The target is the endoribonuclease YbeY from Clostridia.

Target sequence: MRSFIRAAIIETLSYEQFPDECEISVTLTDNAGIKALNSQYRGKDKETDVLSFPLIDGEYTDDDLVDGCLPVGDIVISLEKAREQATELGHGINEEVAFLCVHSTLHLLGYDHETSPEDEQDMFFRQNEIMKKFRKQDRK

Starting nanobody, numbered sequentially along the chain: EVQLVESGGGLVQAGGSLRLSCVASGISVNSGRMAWYRQPPGNERDWVATIVGRFATYADSVKGRFTVSRDNAKNTLYLQMNSLEPEDTATYYCWDGRNDIWGQGTLVTVSS

Computed backbone of the complex, before any changes:
Amino acid sequence: MRSFIRAAIIETLSYEQFPDECEISVTLTDNAGIKALNSQYRGKDKETDVLSFPLIDGEYTDDDLVDGCLPVGDIVISLEKAREQATELGHGINEEVAFLCVHSTLHLLGYDHETSPEDEQDMFFRQNEIMKKFRKQDRK
Amino acid sequence: EVQLVESGGGLVQAGGSLRLSCVASGISVNSGRMAWYRQPPGNERDWVATIVGRFATYADSVKGRFTVSRDNAKNTLYLQMNSLEPEDTATYYCWDGRNDIWGQGTLVTVSS
Repeated sequence: MRSFIRAAIIETLSYEQFPDECEISVTLTDNAGIKALNSQYRGKDKETDVLSFPLIDGEYTDDDLVDGCLPVGDIVISLEKAREQATELGHGINEEVAFLCVHSTLHLLGYDHETSPEDEQDMFFRQNEIMKKFRKQDRK
Repeated sequence: EVQLVESGGGLVQAGGSLRLSCVASGISVNSGRMAWYRQPPGNERDWVATIVGRFATYADSVKGRFTVSRDNAKNTLYLQMNSLEPEDTATYYCWDGRNDIWGQGTLVTVSS
């Protein structure tokens, strides 16, 4: 799973042509764990599938790199919720986790699906294009 | 057809400011990685600034003086240049990374 998560994040950064190596931390938890974080940091008392936490402002220089990598942010995924969603959608857990990684990485890069219909279409288009490339690499 | 057209160049005194524009056609300026480069007279093309999503990064020589931004409604990439120095004299180019397309450039001359 960890190499699969890493591949999904790399595909997202590659699609966006991000100019530097990035460090993105991924934590896998359950519904109780992510609910606690959602309550603490977002004020919502319910579980969710994924949270993302940016670490750095949008403007940076080489001085912001740590061992050649930009510390972009943290992603937290509920595997419990991911399994529920994978079952509902009729695909495997690895595909669901990859989608959540792509989605949350795009959020860390500043894309948002809740600001306007145009932003929603743009973000979903990016997600679909990235997932197409990821599936081609992973098709055995 | 993808096309980038730069404008806003000209003659300015040292310490002055200019805003360069790059109007895109056939793509969105928010499509991926975009950048500004410059070519000083008789020299190679140098990287100036890059923008991807909410992230922007700058060459050391321009950080704190230059700001890259975009206006999605006008499909335009901007380079705001403040505290200009004679060393900033160059032809400035807009670049789209997704299609590897360059504009024709706009000349900036900074006089002392």

All structures here are computed rather than measured, so every effect on binding is a prediction.

## Mutant 1: V52Y

V52Y, in CDR2, is predicted to bind far worse than the starting design, which remains the reference. The binder's valine packs against target E16 and F18, whereas the tyrosine mutant has no reliable placement on the target. A large phenolic ring probably cannot fit the space that a compact aliphatic side chain occupies.

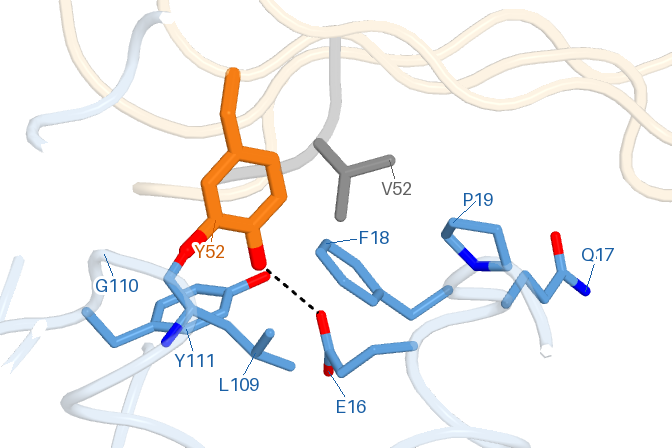
V52Y near target E16, F18 and L109, with the old side chain in gray, the new one in orange and target residues in blue. These views use one predicted model apiece and draw its polar contacts as dashes; a bond that most other predictions lack is treated as absent in the text.

## Mutant 2: S31L

The CDR1 replacement S31L scores far below the reference. Binder S31 hydrogen-bonds to target R126 through its backbone, and with leucine the complex cannot be modeled with confidence. Leucine has the same backbone groups, so its greasy bulk may crowd this polar spot or change the loop's shape.

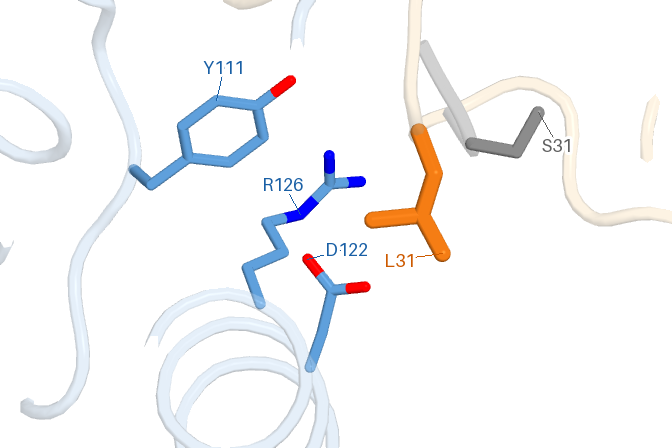
S31L laid onto the earlier design's pose, with target Y111, D122 and R126.

## Mutant 3: Y58L

Y58L, in CDR2, performs about the same as the reference in silico. The binder's tyrosine only grazes target E59 and Y60, while leucine packs against E59. That closer contact brings no evident benefit, suggesting a peripheral position that does not depend on an aromatic ring. Tyrosine stays.

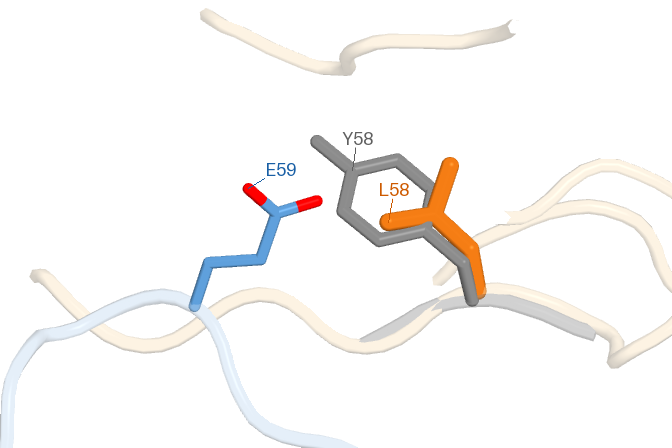
Y58L beside target E59.

## Mutant 4: R33K

R33K, in CDR1, is expected to be a much weaker binder. The arginine rests against target Q17, and the lysine mutant yields no trustworthy binding mode. Both residues are positive, so charge alone seems insufficient. Arginine's flat guanidinium group offers a packing surface and a hydrogen-bonding geometry that lysine's amine cannot copy.

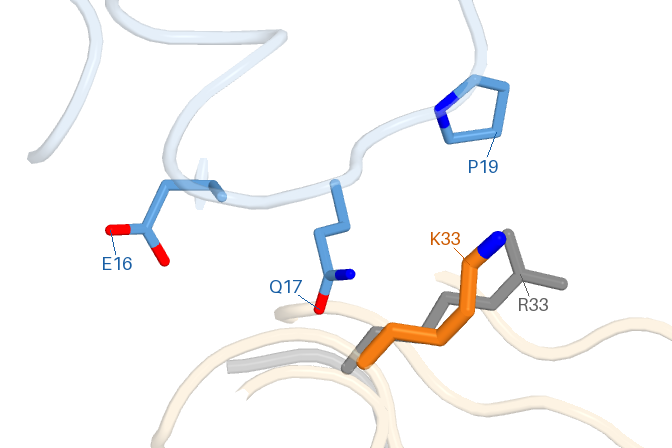
R33K with target E16, Q17 and P19.

## Mutant 5: A56R

A56R, in CDR2, outperforms the reference in silico and is carried forward. Alanine and arginine make the same backbone-to-backbone hydrogen bonds with target G58 and Y60, so the direct contacts do not explain the gain. One possibility is that a flexible, positive side chain suits this acidic target loop, which includes D57 and E59, although the model shows no salt bridge from the new arginine.

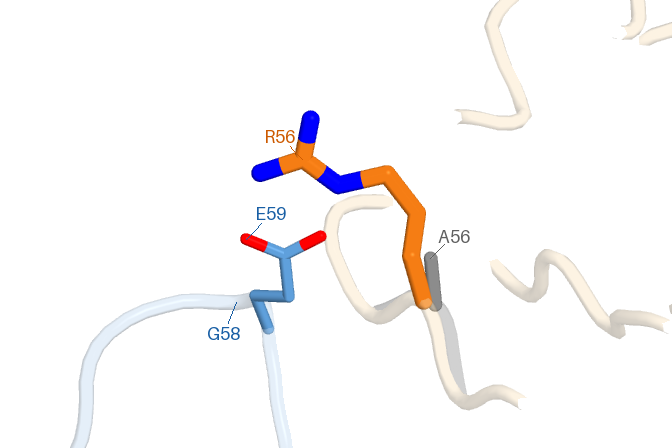
A56R beside target G58 and E59.

## Mutant 6: N30V

Added to A56R, the CDR1 replacement N30V is predicted to bind better, and the double mutant becomes the reference. Asparagine makes a backbone hydrogen bond to target R126, whereas valine packs against helical F125 and R126. A small nonpolar side chain plausibly suits the phenyl ring and the aliphatic stem of that arginine.

Contacts shift elsewhere too. Binder R33 now hydrogen-bonds to target Q17 through its own backbone, giving up a side-chain bond to the backbone of Q17. In the binder's framework, A73 meets target E118, and R70 comes close to target R126, a potentially repulsive pairing. The gain may therefore reflect a resettled interface as well as the valine's own packing.

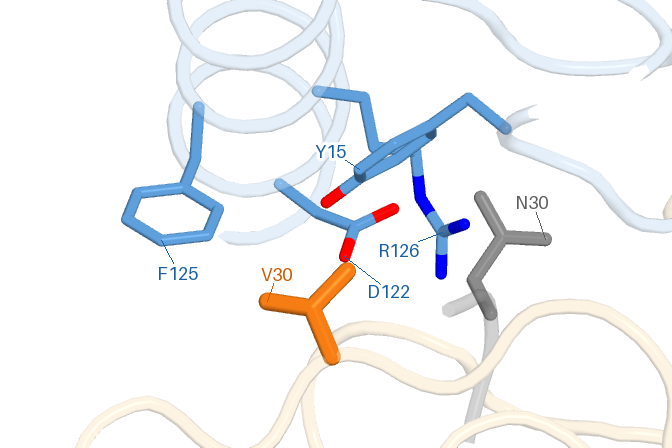
N30V with target Y15, D122, F125 and R126, the old binder laid onto the new pose.

## Mutant 7: R54M

R54M, in CDR2, is far inferior to N30V/A56R by the score. The binder's arginine hydrogen-bonds through its side chain to the backbones of target I56 and L108, pairs its own backbone with that of L109, and packs on L109 and G110. No dependable pose emerges with methionine. It offers similar flexibility and some of the reach, but has no side-chain donors for the target's carbonyls, which likely accounts for the loss.

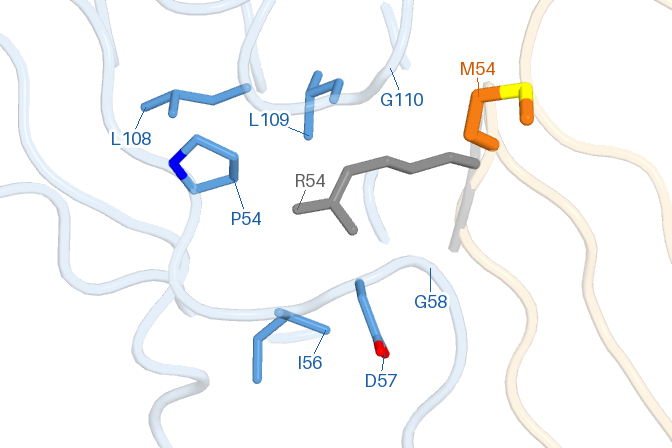
R54M among target I56, L108, L109 and G110.

## Mutant 8: R54Q

At the same binder position, R54Q also scores far below the reference. Glutamine can donate hydrogen bonds, yet the modeled complex is too uncertain to show whether it reaches target I56 or L108 as arginine does. Taken with methionine, this suggests that neither a long nonpolar chain nor a shorter neutral amide suffices. The site appears to need arginine's combination of length, charge and donor groups.

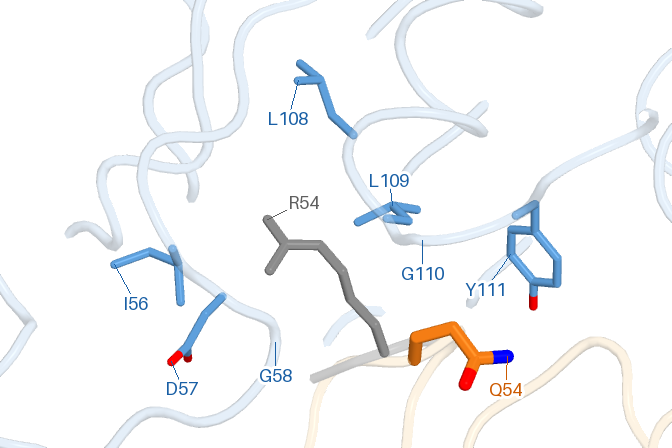
R54Q among target I56, L108, L109 and G110.

## Mutant 9: R98S

The CDR3 replacement R98S underperforms heavily in silico. Binder R98 packs on target Y15, hydrogen-bonds to that residue's backbone and uses its own backbone to bond with Q17. It also lies near the like-charged target R126. Serine removes that potential repulsion, but the mutant cannot be placed convincingly. The long side chain's hold on Y15 is probably worth more than any electrostatic cost.

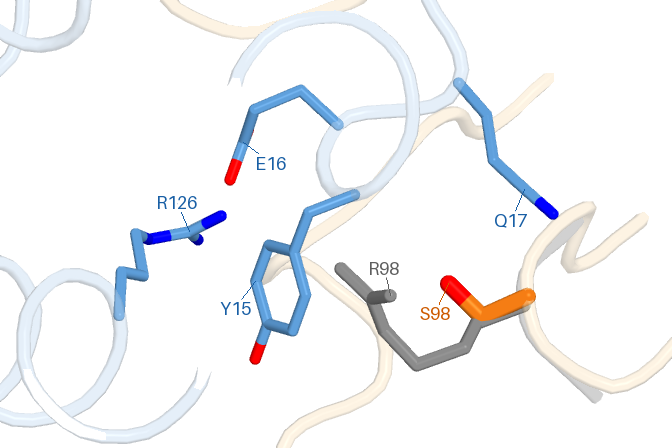
R98S with target Y15, Q17 and R126.

## Mutant 10: R33G

R33G, in CDR1, is predicted to bind much worse. In the current reference, the backbone of binder R33 hydrogen-bonds to target Q17 and to the backbone of E16, and the residue packs on Q17 and P19. Glycine leaves the binding mode unresolved. It removes the packing surface and may loosen the backbone as well. Since lysine also scores poorly, the preference seems specific to arginine.

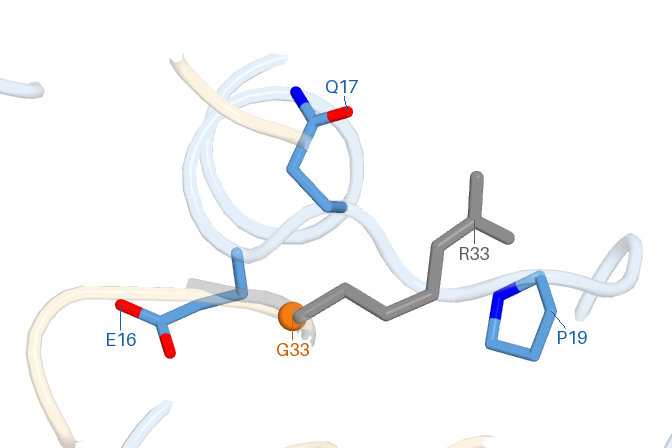
R33G with target E16, Q17 and P19.

## Mutant 11: V52I

V52I is expected to be a far weaker binder than the reference. Isoleucine keeps the branching and hydrophobicity of the CDR2 valine that sits against target E16 and F18, and adds just one carbon, yet it gives no credible complex. Along with the tyrosine result, this points to a tight size limit, though no specific clash is established.

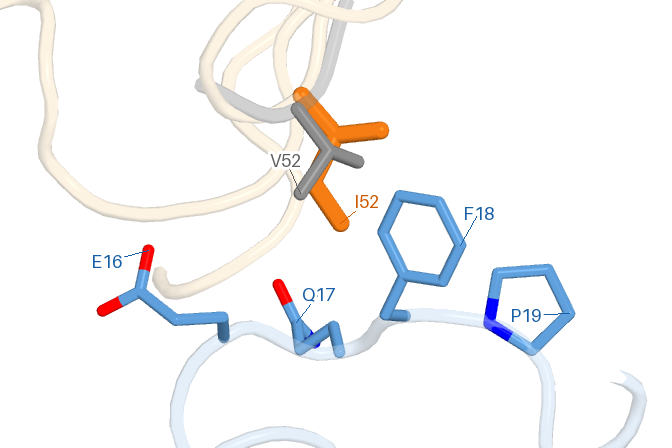
V52I with target E16, Q17, F18 and P19.

## Mutant 12: G97I

In CDR3, G97I scores far below the reference. Binder G97 makes a backbone hydrogen bond to target Q17, and the isoleucine mutant settles into no reliable pose. A branched side chain could obstruct this close approach, or disfavor a backbone conformation that glycine adopts easily.

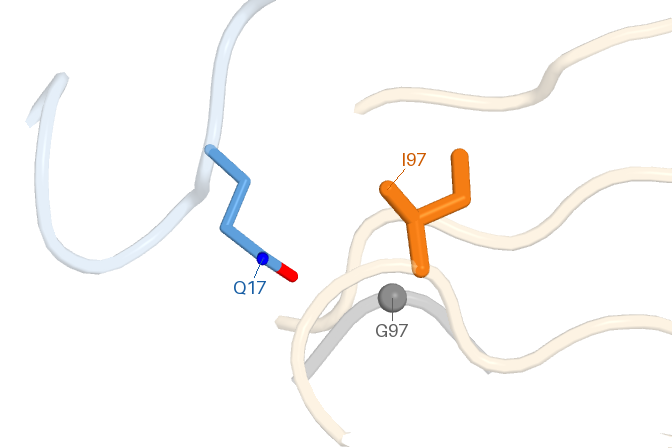
G97I laid onto the earlier design's pose, beside target Q17.

## Mutant 13: R56Y

R56Y, in CDR2, is markedly inferior by the score. Tyrosine retains the backbone hydrogen bonds to target G58 and Y60 and adds packing on G58 and E59. Elsewhere, however, binder V30 loses its contacts with target F125 and R126, and binder R33 loses its backbone bond to Q17.

The ring may shift the nanobody enough to disturb CDR1, and it also removes the positive charge beside the acidic loop. Extra local packing is no guarantee of a better interface overall.

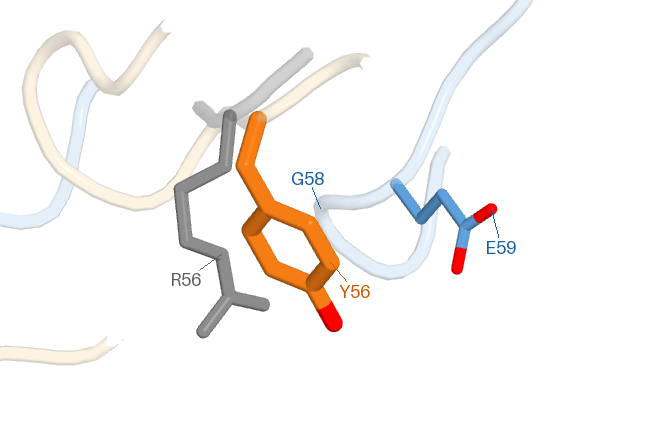
R56Y beside target G58 and E59.

## Mutant 14: F55T

F55T, in CDR2, is predicted to bind far worse. The binder's phenylalanine nestles among target F18, I56, G58, Y60, L70, V72 and L109, a largely hydrophobic pocket. With threonine, the model finds no convincing arrangement of the partners. A short, polar side chain would presumably leave the pocket underfilled and put a hydroxyl in nonpolar surroundings.

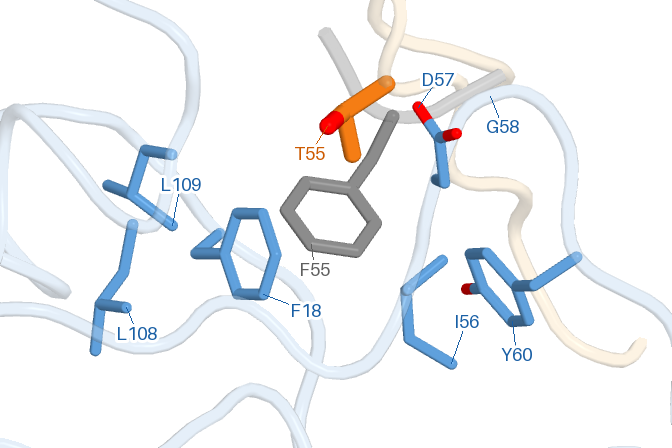
F55T with target F18, I56, Y60 and L109.

## Mutant 15: G32D

The CDR1 replacement G32D underperforms the reference by a wide margin in silico. Binder G32 only brushes target E16, Q17 and R126, but the aspartate mutant has no well-defined pose. The carboxylate might be repelled by E16, or any side chain might disrupt the loop between binder S31 and R33. Light contact does not necessarily mean spare room.

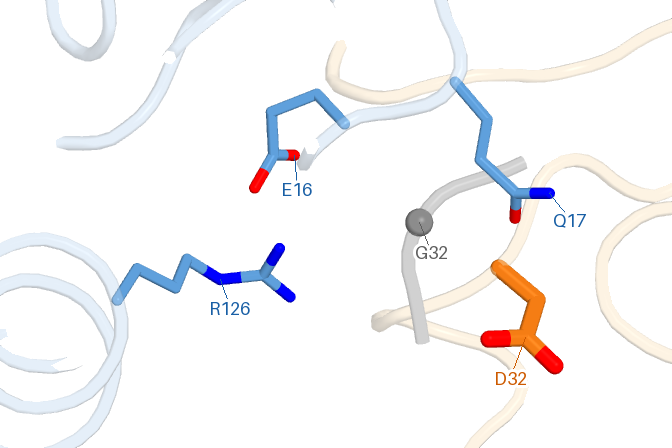
G32D near target E16, Q17 and R126.

## The resulting design

The best design is N30V/A56R. It scores far above the starting nanobody, and its interface is predicted with moderate confidence.

Final sequence: EVQLVESGGGLVQAGGSLRLSCVASGISVVSGRMAWYRQPPGNERDWVATIVGRFRTYADSVKGRFTVSRDNAKNTLYLQMNSLEPEDTATYYCWDGRNDIWGQGTLVTVSS

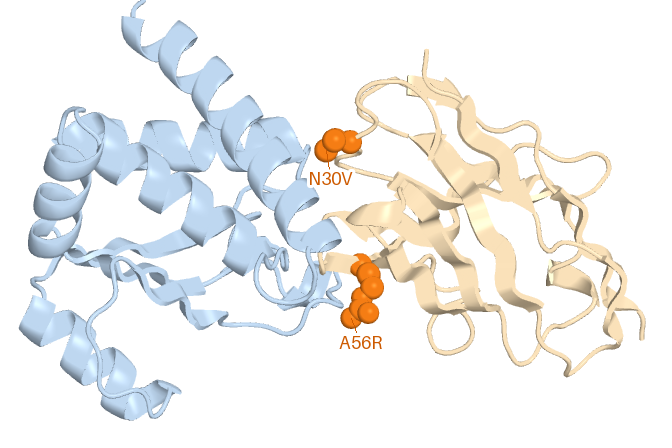
The whole final complex, with the target in pale blue, the binder in pale orange and the side chains that differ from the start as orange spheres.

## What this target wants

The predictions favor a CDR2 with a large hydrophobic ring at binder F55, filling the pocket around target F18, Y60 and L109. Next to it, binder R54 supplies long-reaching donors to the backbones of target I56 and L108, and binder V52 provides a compact fit against target E16 and F18. Binder position 56 pairs its backbone with target G58 and Y60, and does better with arginine than with alanine or tyrosine. Binder position 58 accepts either tyrosine or leucine.

Along the target stretch from Y15 to P19, the models favor arginine at binder positions 33 and 98, and glycine at 32 and 97. At the target helix bearing F125 and R126, they prefer a small nonpolar valine at binder position 30, with serine kept at 31.

The predictions argue against adding bulk at binder positions 31, 32, 52 and 97, shrinking F55, or replacing the arginines at 33, 54, 56 and 98. Even conservative replacements such as V52I and R33K score poorly, so side-chain shape appears to matter here as much as chemical class.